# Shaping a nanobody interface against a COX assembly mitochondrial protein

The target was a COX assembly mitochondrial protein from flowering plants (Mesangiospermae), and the sequence used may represent a single domain. The site was a largely helical surface of mixed hydrophobic and polar character, bordered by loops.

Target sequence: MEEVGRDRTGCENLQRALSECHQRFGPGATRDAACRHLNRALAECLVSFVCPEESEAVRTLCGSGGTRLKRSQCQQAQLSLSVCISSHQPD

Starting nanobody (VHH): DVQLVESGGGVVQPGGSLRLSCVASGYTFSNDLMGWYRQAPGKEREKVAHIFLYLPASYADSAKGRFTISRDESKNTVYLQMNSLRPEDTAAYYCRASDLSTGTHYWGQGTLVTVSS

Modelled complex:
Amino acid sequence: MEEVGRDRTGCENLQRALSECHQRFGPGATRDAACRHLNRALAECLVSFVCPEESEAVRTLCGSGGTRLKRSQCQQAQLSLSVCISSHQPD
Amino acid sequence: DVQLVESGGGVVQPGGSLRLSCVASGYTFSNDLMGWYRQAPGKEREKVAHIFLYLPASYADSAKGRFTISRDESKNTVYLQMNSLRPEDTAAYYCRASDLSTGTHYWGQGTLVTVSS
């Protein structure tokens, strides 16, 4: 099996860790809570790979609470990331 | 086997509302990009709405302000709330799940929405 598509994200170790966490718990709220940090870490890894510029903007602009302007910039950055992510669904 | 099953379609008058559901079996939506697409007779399939984790949802211009995509991880379900429906919203609506790390994707079989007087 060619590894080009499977290993390009650099997120395989996190994906494995999340899978192992899910095997330790049955489906439900307990598993969701116990594995949440791995779920978030994997999600952040994946978005950084597929949409690096948009992901960096979110990290930069959403890192502080604050002013109305900062919240607006964070919201726009999150929308831009969401749009970028949606463009990676092939037809 | 992975299956995505849409439900909630039907016939409704203009101005009405419908809530579509997409339930997965053999697959968990934890980190997938989830989307709704639609295809009207004689037209190309188009994106309607997308959601990825806790990020703000993304919508096609034709859906903004009227449709809301949401998900419930505990029920392995994605919803599309459609309000203020118009005859031009008549289409088959499809759920799609995409694994961003592998490019693997799945389609549901569709649920029909008809908006007519």

All structures and effects on binding came from a prediction model and its assessment of the interface, not from measurement. Residues were numbered sequentially along each chain rather than by an antibody scheme. Every mutation was made in the binder, and each step was built on and compared with the current lead, the best design up to that point.

## Contacts around target Gln89 and Asn39

The first step, L33R in CDR1, left the score essentially unchanged. Leu33 had rested against target Ile85, Ser86 and Gln89, whereas arginine only grazed the last two, and the pose shifted. Binder Arg96 and Ser98 lost hydrogen bonds while others appeared, including one from binder Tyr37 to target Asp91. These gains and losses may have cancelled, and leucine was retained.

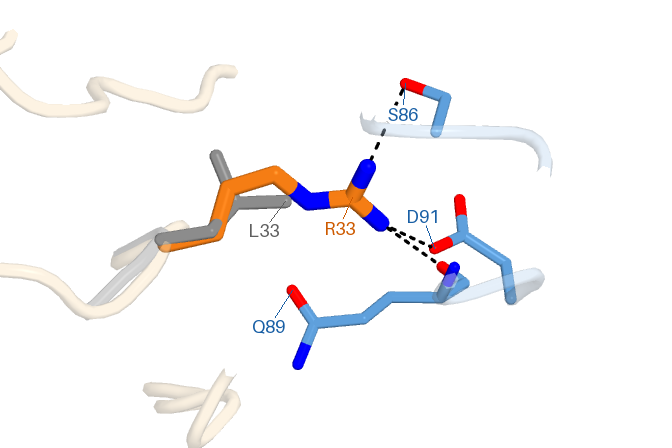
L33R near target Ser86, Gln89 and Asp91, with the old binder laid onto the new pose, the old side chain gray, the new one orange and target residues blue. Here and below, any dashes link polar atoms that lie close in one sampled model; the text follows the consensus of the predictions, so the two can differ.

L53F in CDR2 was predicted to strengthen binding. Leucine had packed against target Ala43 alone, but phenylalanine also reached Asn39 and Arg40. The broad ring probably covered more of this helix, where polar side chains also offer surfaces for packing. This variant became the current lead.

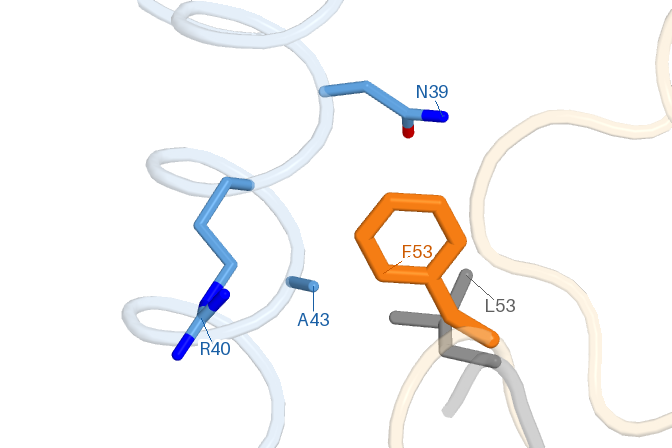
L53F with target Asn39, Arg40 and Ala43.

The combination of T28D in CDR1 with S98D and T102I in CDR3 had a neutral predicted effect. Asp28 turned a marginal contact with target His22 into a hydrogen bond, Asp98 preserved the bond to target Gln89, and binder Tyr37 gained one to the same glutamine. Ile102 made no lasting contact. The added polar interactions brought no net benefit, and the set was dropped.

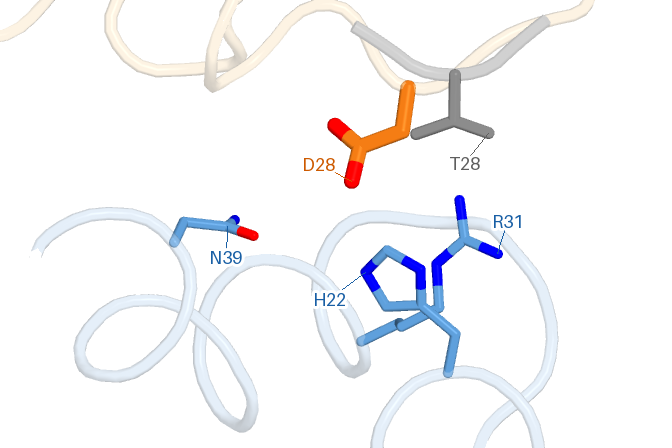
T28D with target His22, Arg31 and Asn39.

L33I scored about level with the current lead. Isoleucine kept the contacts with target Ile85 and Gln89 but gave up Ser86, while binder Leu100 and Ser101 gained packing against target Val50 and Leu46, respectively. Either aliphatic side chain seemed acceptable here, and the lead stood.

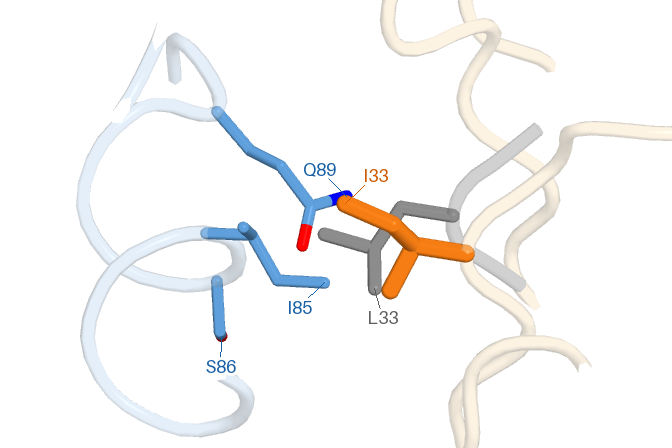
L33I with target Ile85, Ser86 and Gln89.

## The CDR3 tip and the CDR1 and CDR2 loops

Pairing T102D with G103T made no appreciable difference to the score. The original residues had only brushed the target's N-terminal region around Arg8, and neither replacement held a steady contact. Binder Leu100 gained packing against target Leu46, but binder Lys47 and His50 lost hydrogen bonds to target Ser86 and Ser82. Neither mutation was kept.

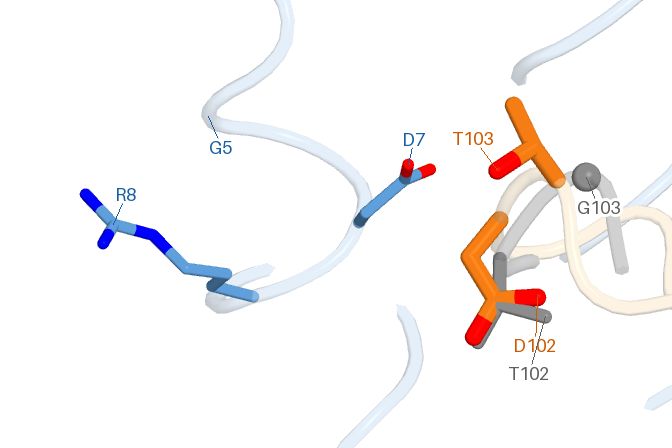
T102D and G103T near target Gly5, Asp7 and Arg8.

The predicted effect of S30P, L55I and A57Y together was strongly negative, and the model could no longer place the binder with confidence. Ser30 and Ala57 had been peripheral, whereas Leu55 had lain against target Gln78, Leu81 and Ser82. Proline might have constrained CDR1, isoleucine might have fitted poorly, or tyrosine might have crowded the interface. The cause could not be isolated, and all three were discarded.

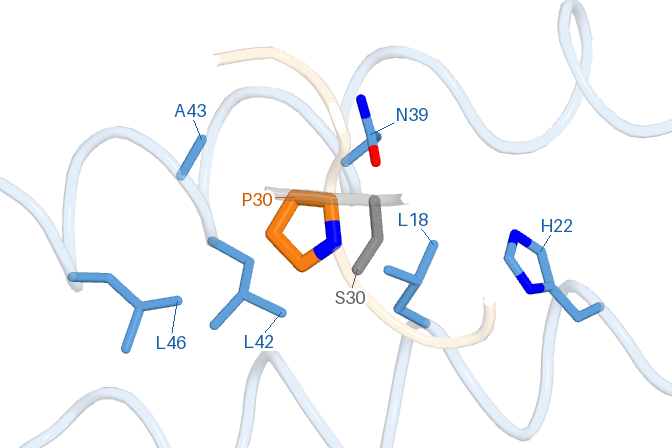
S30P with target Leu18, His22, Asn39, Leu42, Ala43 and Leu46.

The variant carrying F53T and R96L was inferior by the score and was set aside. It adopted a different pose, in which Thr53 had left target Asn39, Arg40 and Ala43 and merely skimmed Gln76. Leu96 lay against target Val83, without the hydrogen bond that arginine had donated to the backbone of target Pro90. Losing two separate anchors could explain the rearrangement, although their shares remained unknown.

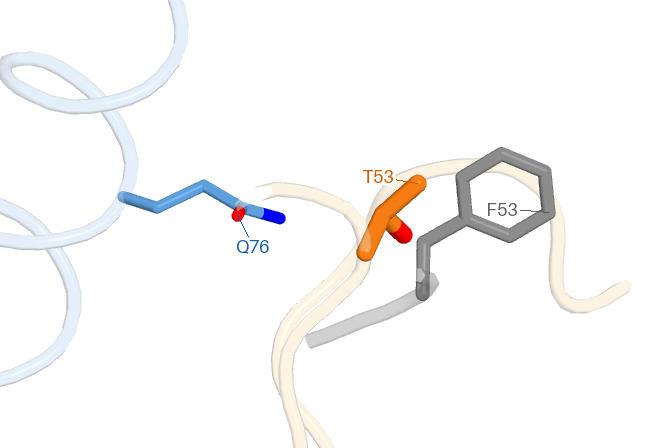
F53T near target Gln76, with the old binder laid onto the new pose.

S30G was predicted to leave binding much as it was. Serine had made only slight contact with target Leu18, His22 and Asn39, and glycine remained loosely near Asn39. The serine side chain evidently contributed little, but stayed in the lead.

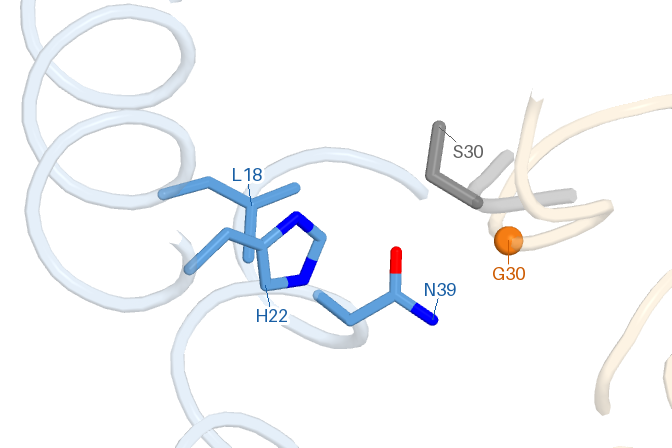
S30G with target Leu18, His22 and Asn39.

P56I combined with L100Q was predicted to weaken binding severely, and no reliable pose emerged. Pro56 had packed against target Gln78 and formed a backbone hydrogen bond to Ser82. Leu100 had contacted target Ile85 and bonded through its backbone to Arg8. Removing proline's rigidity from CDR2 or making a hydrophobic CDR3 contact polar could each have been responsible. Both original residues were retained.

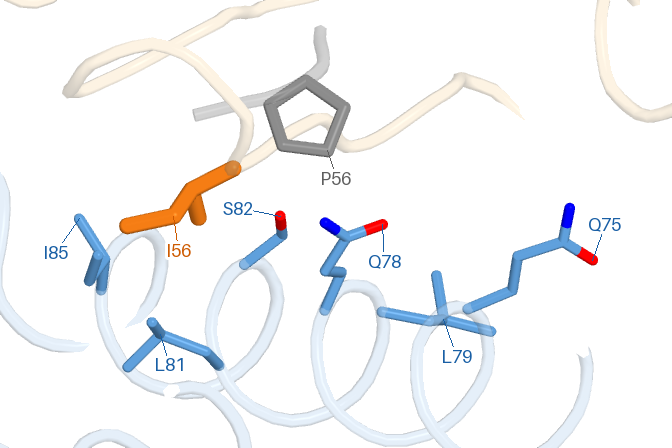
P56I with target Gln75, Gln78, Leu79, Leu81, Ser82 and Ile85.

## The target's C-terminal end and the edge at Asp32

L33I together with T102R was superior by the score and became the current lead. Ile33 again contacted target Ile85 and Gln89, while Arg102 lay only loosely near target Gln15. Binder Tyr37 gained a hydrogen bond to Gln89, and binder Ser98 and His105 gained packing against target Pro90 and Asp91. Since L33I alone had been neutral, the gain appeared to require Arg102, at least alongside Ile33. The arginine's own sparse contact did not explain it.

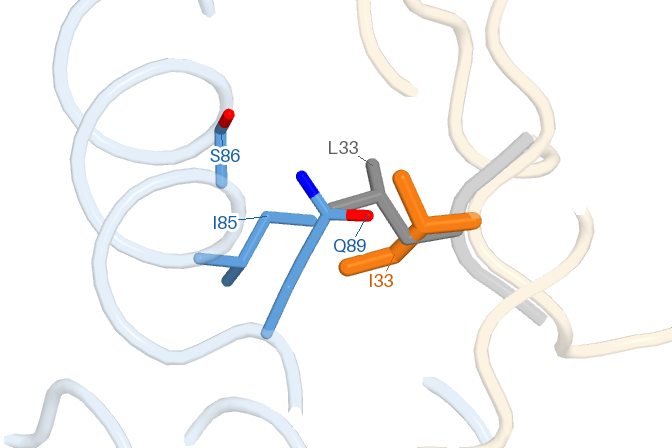
L33I with target Ile85, Ser86 and Gln89.

S30E gave a score comparable to that of the current lead. Glutamate packed against target Asn39 more substantially than serine had, but brought a negative charge close to target Asp32. Meanwhile, a similar approach of binder Glu73 to Asp32 disappeared. One repulsion may simply have replaced another, and the mutation was not adopted.

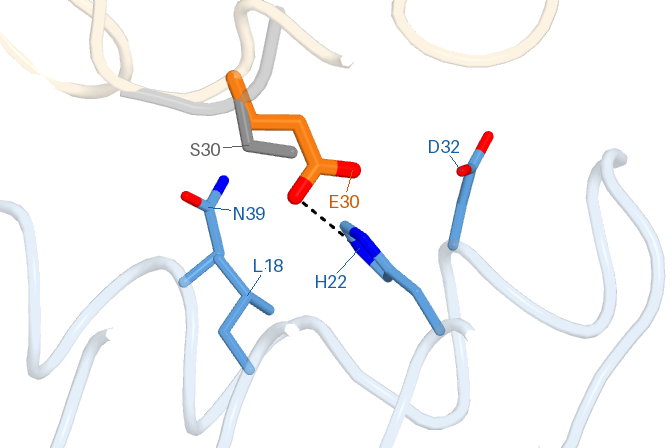
S30E with target Leu18, His22, Asp32 and Asn39.

## CDR2 and CDR3 along the target helices

The predicted effect of L55M was negative. Of leucine's three partners on the target, Gln78, Leu81 and Ser82, methionine kept only Leu81. Binder Pro56 also lost contact with target Leu79, and binder Tyr37 lost its bond to target Gln89. Because both side chains are hydrophobic, the result suggested that leucine's particular shape mattered, and it was kept.

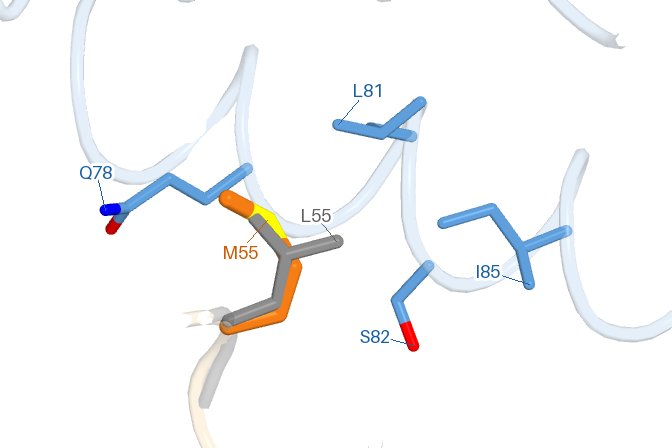
L55M with target Gln78, Leu81, Ser82 and Ile85.

Y54W with S58F was inferior by the score and was not carried forward. Tryptophan contacted the same target residues as tyrosine, Arg40, Ala43 and Glu44, and Phe58 settled against target Val83. Despite some gains elsewhere, binder Asn31 lost its hydrogen bond to target Asn39 and its packing against Leu42, and binder Tyr37 lost its bond to Gln89. The extra bulk may have displaced the binder from these contacts.

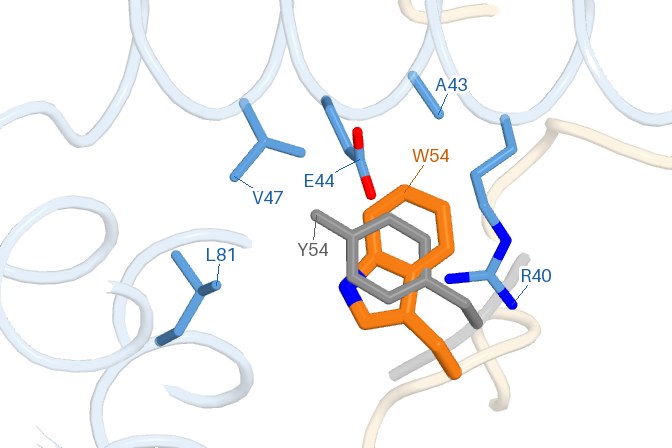
Y54W with target Arg40, Ala43, Glu44, Val47 and Leu81.

Y54G, S101L and H105S together were predicted to strengthen binding greatly, and this variant became the current lead. Gly54 gave up tyrosine's packing against target Arg40, Ala43 and Glu44. Leu101 exchanged serine's hydrogen bond to target Gln15 for packing against Cys11, Gln15 and Leu46, and neighbouring Leu100 reached target Val50. Ser105 replaced histidine's contact with target Asp91 with a hydrogen bond to the Pro90 backbone. Hydrophobic burial by CDR3 and a more flexible CDR2 were both plausible contributors, but no mutation was tested alone.

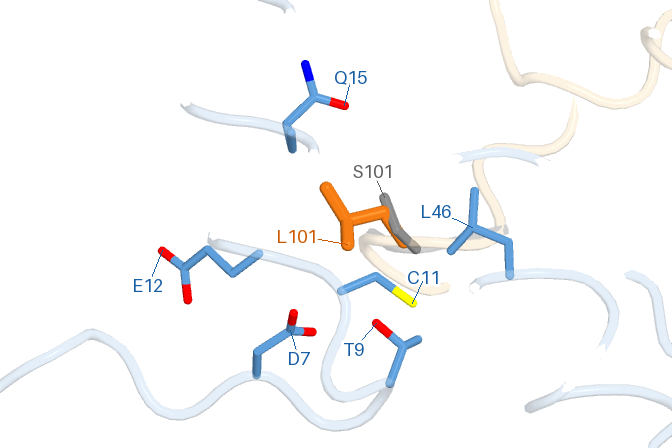
S101L with target Asp7, Thr9, Cys11, Glu12, Gln15 and Leu46.

F53G was markedly inferior by the score and was rejected. Phenylalanine had by then been lying against target Arg36, Asn39 and Arg40, and glycine held no persistent contact. Binder Phe52 and Pro56 also lost their packing against target Ala43 and Leu79. Together with the earlier gain over leucine, this single mutation pointed to the ring as an anchor for CDR2.

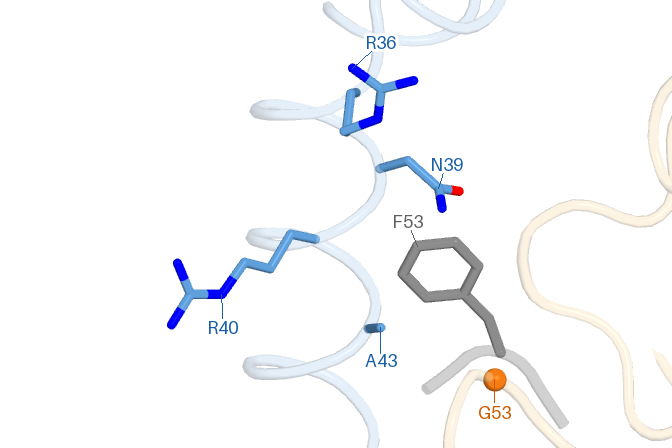
F53G with target Arg36, Asn39, Arg40 and Ala43.

I33L with S105D was predicted to weaken binding, so the lead was unchanged. Leu33 regained target Ser86, but Asp105 only packed against target Pro90, without serine's hydrogen bond. Binder Leu100 and Leu101 also lost contact with target Val50 and Gln15, respectively. A charged aspartate cannot donate to a backbone carbonyl, which made S105D a plausible cause, although the two mutations were not separated.

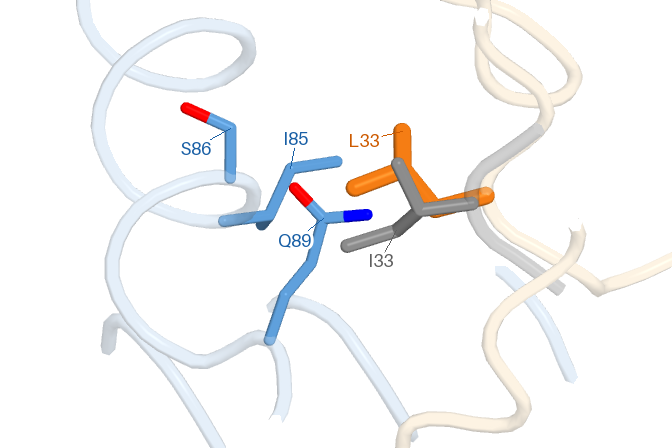
I33L with target Ile85, Ser86 and Gln89.

## What the target wants from a binder

The best design carried L33I, L53F, Y54G, S101L, T102R and H105S. It was far superior to the starting nanobody by the score, and its interface was predicted with confidence.

Final sequence: DVQLVESGGGVVQPGGSLRLSCVASGYTFSNDIMGWYRQAPGKEREKVAHIFFGLPASYADSAKGRFTISRDESKNTVYLQMNSLRPEDTAAYYCRASDLLRGTSYWGQGTLVTVSS

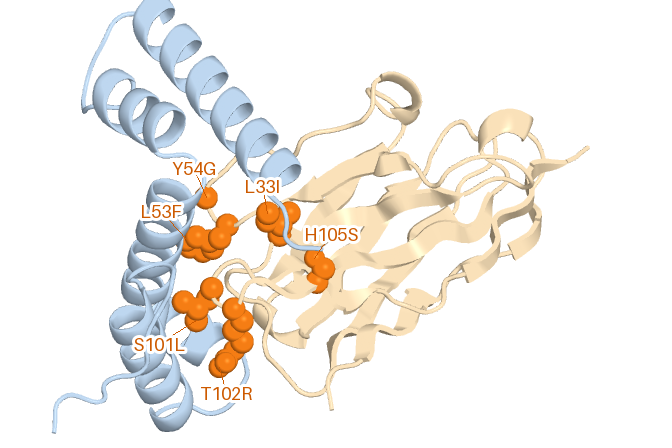
The whole final complex, with the target pale blue, the binder pale orange and the side chains that differ from the start as orange spheres.

The predictions most clearly favored two binder residues: an aromatic ring at position 53, against target Arg36, Asn39 and Arg40, and leucine at position 55, against target Gln78, Leu81 and Ser82. Position 33 accepted either isoleucine or leucine beside target Ile85 and Gln89. Combined mutations also supported keeping Pro56, placing leucines at 100 and 101 over target Leu46 and its neighbours, and using glycine at 54 and arginine at 102.

Polar partners completed the modelled interface. Binder Asn31 bonded to target Asn39, His50 and Lys47 to target Ser82 and Ser86, Tyr37 and Ser98 to target Gln89, and Arg96 and Ser105 to the backbone of target Pro90.

The predictions argued against stripping the side chain from position 53 or placing methionine at 55. Less certainly, they disfavored added bulk at 54, 57 and 58, proline at 30, and replacing Pro56, Leu100 or the hydrogen-bond donors at 96 and 105.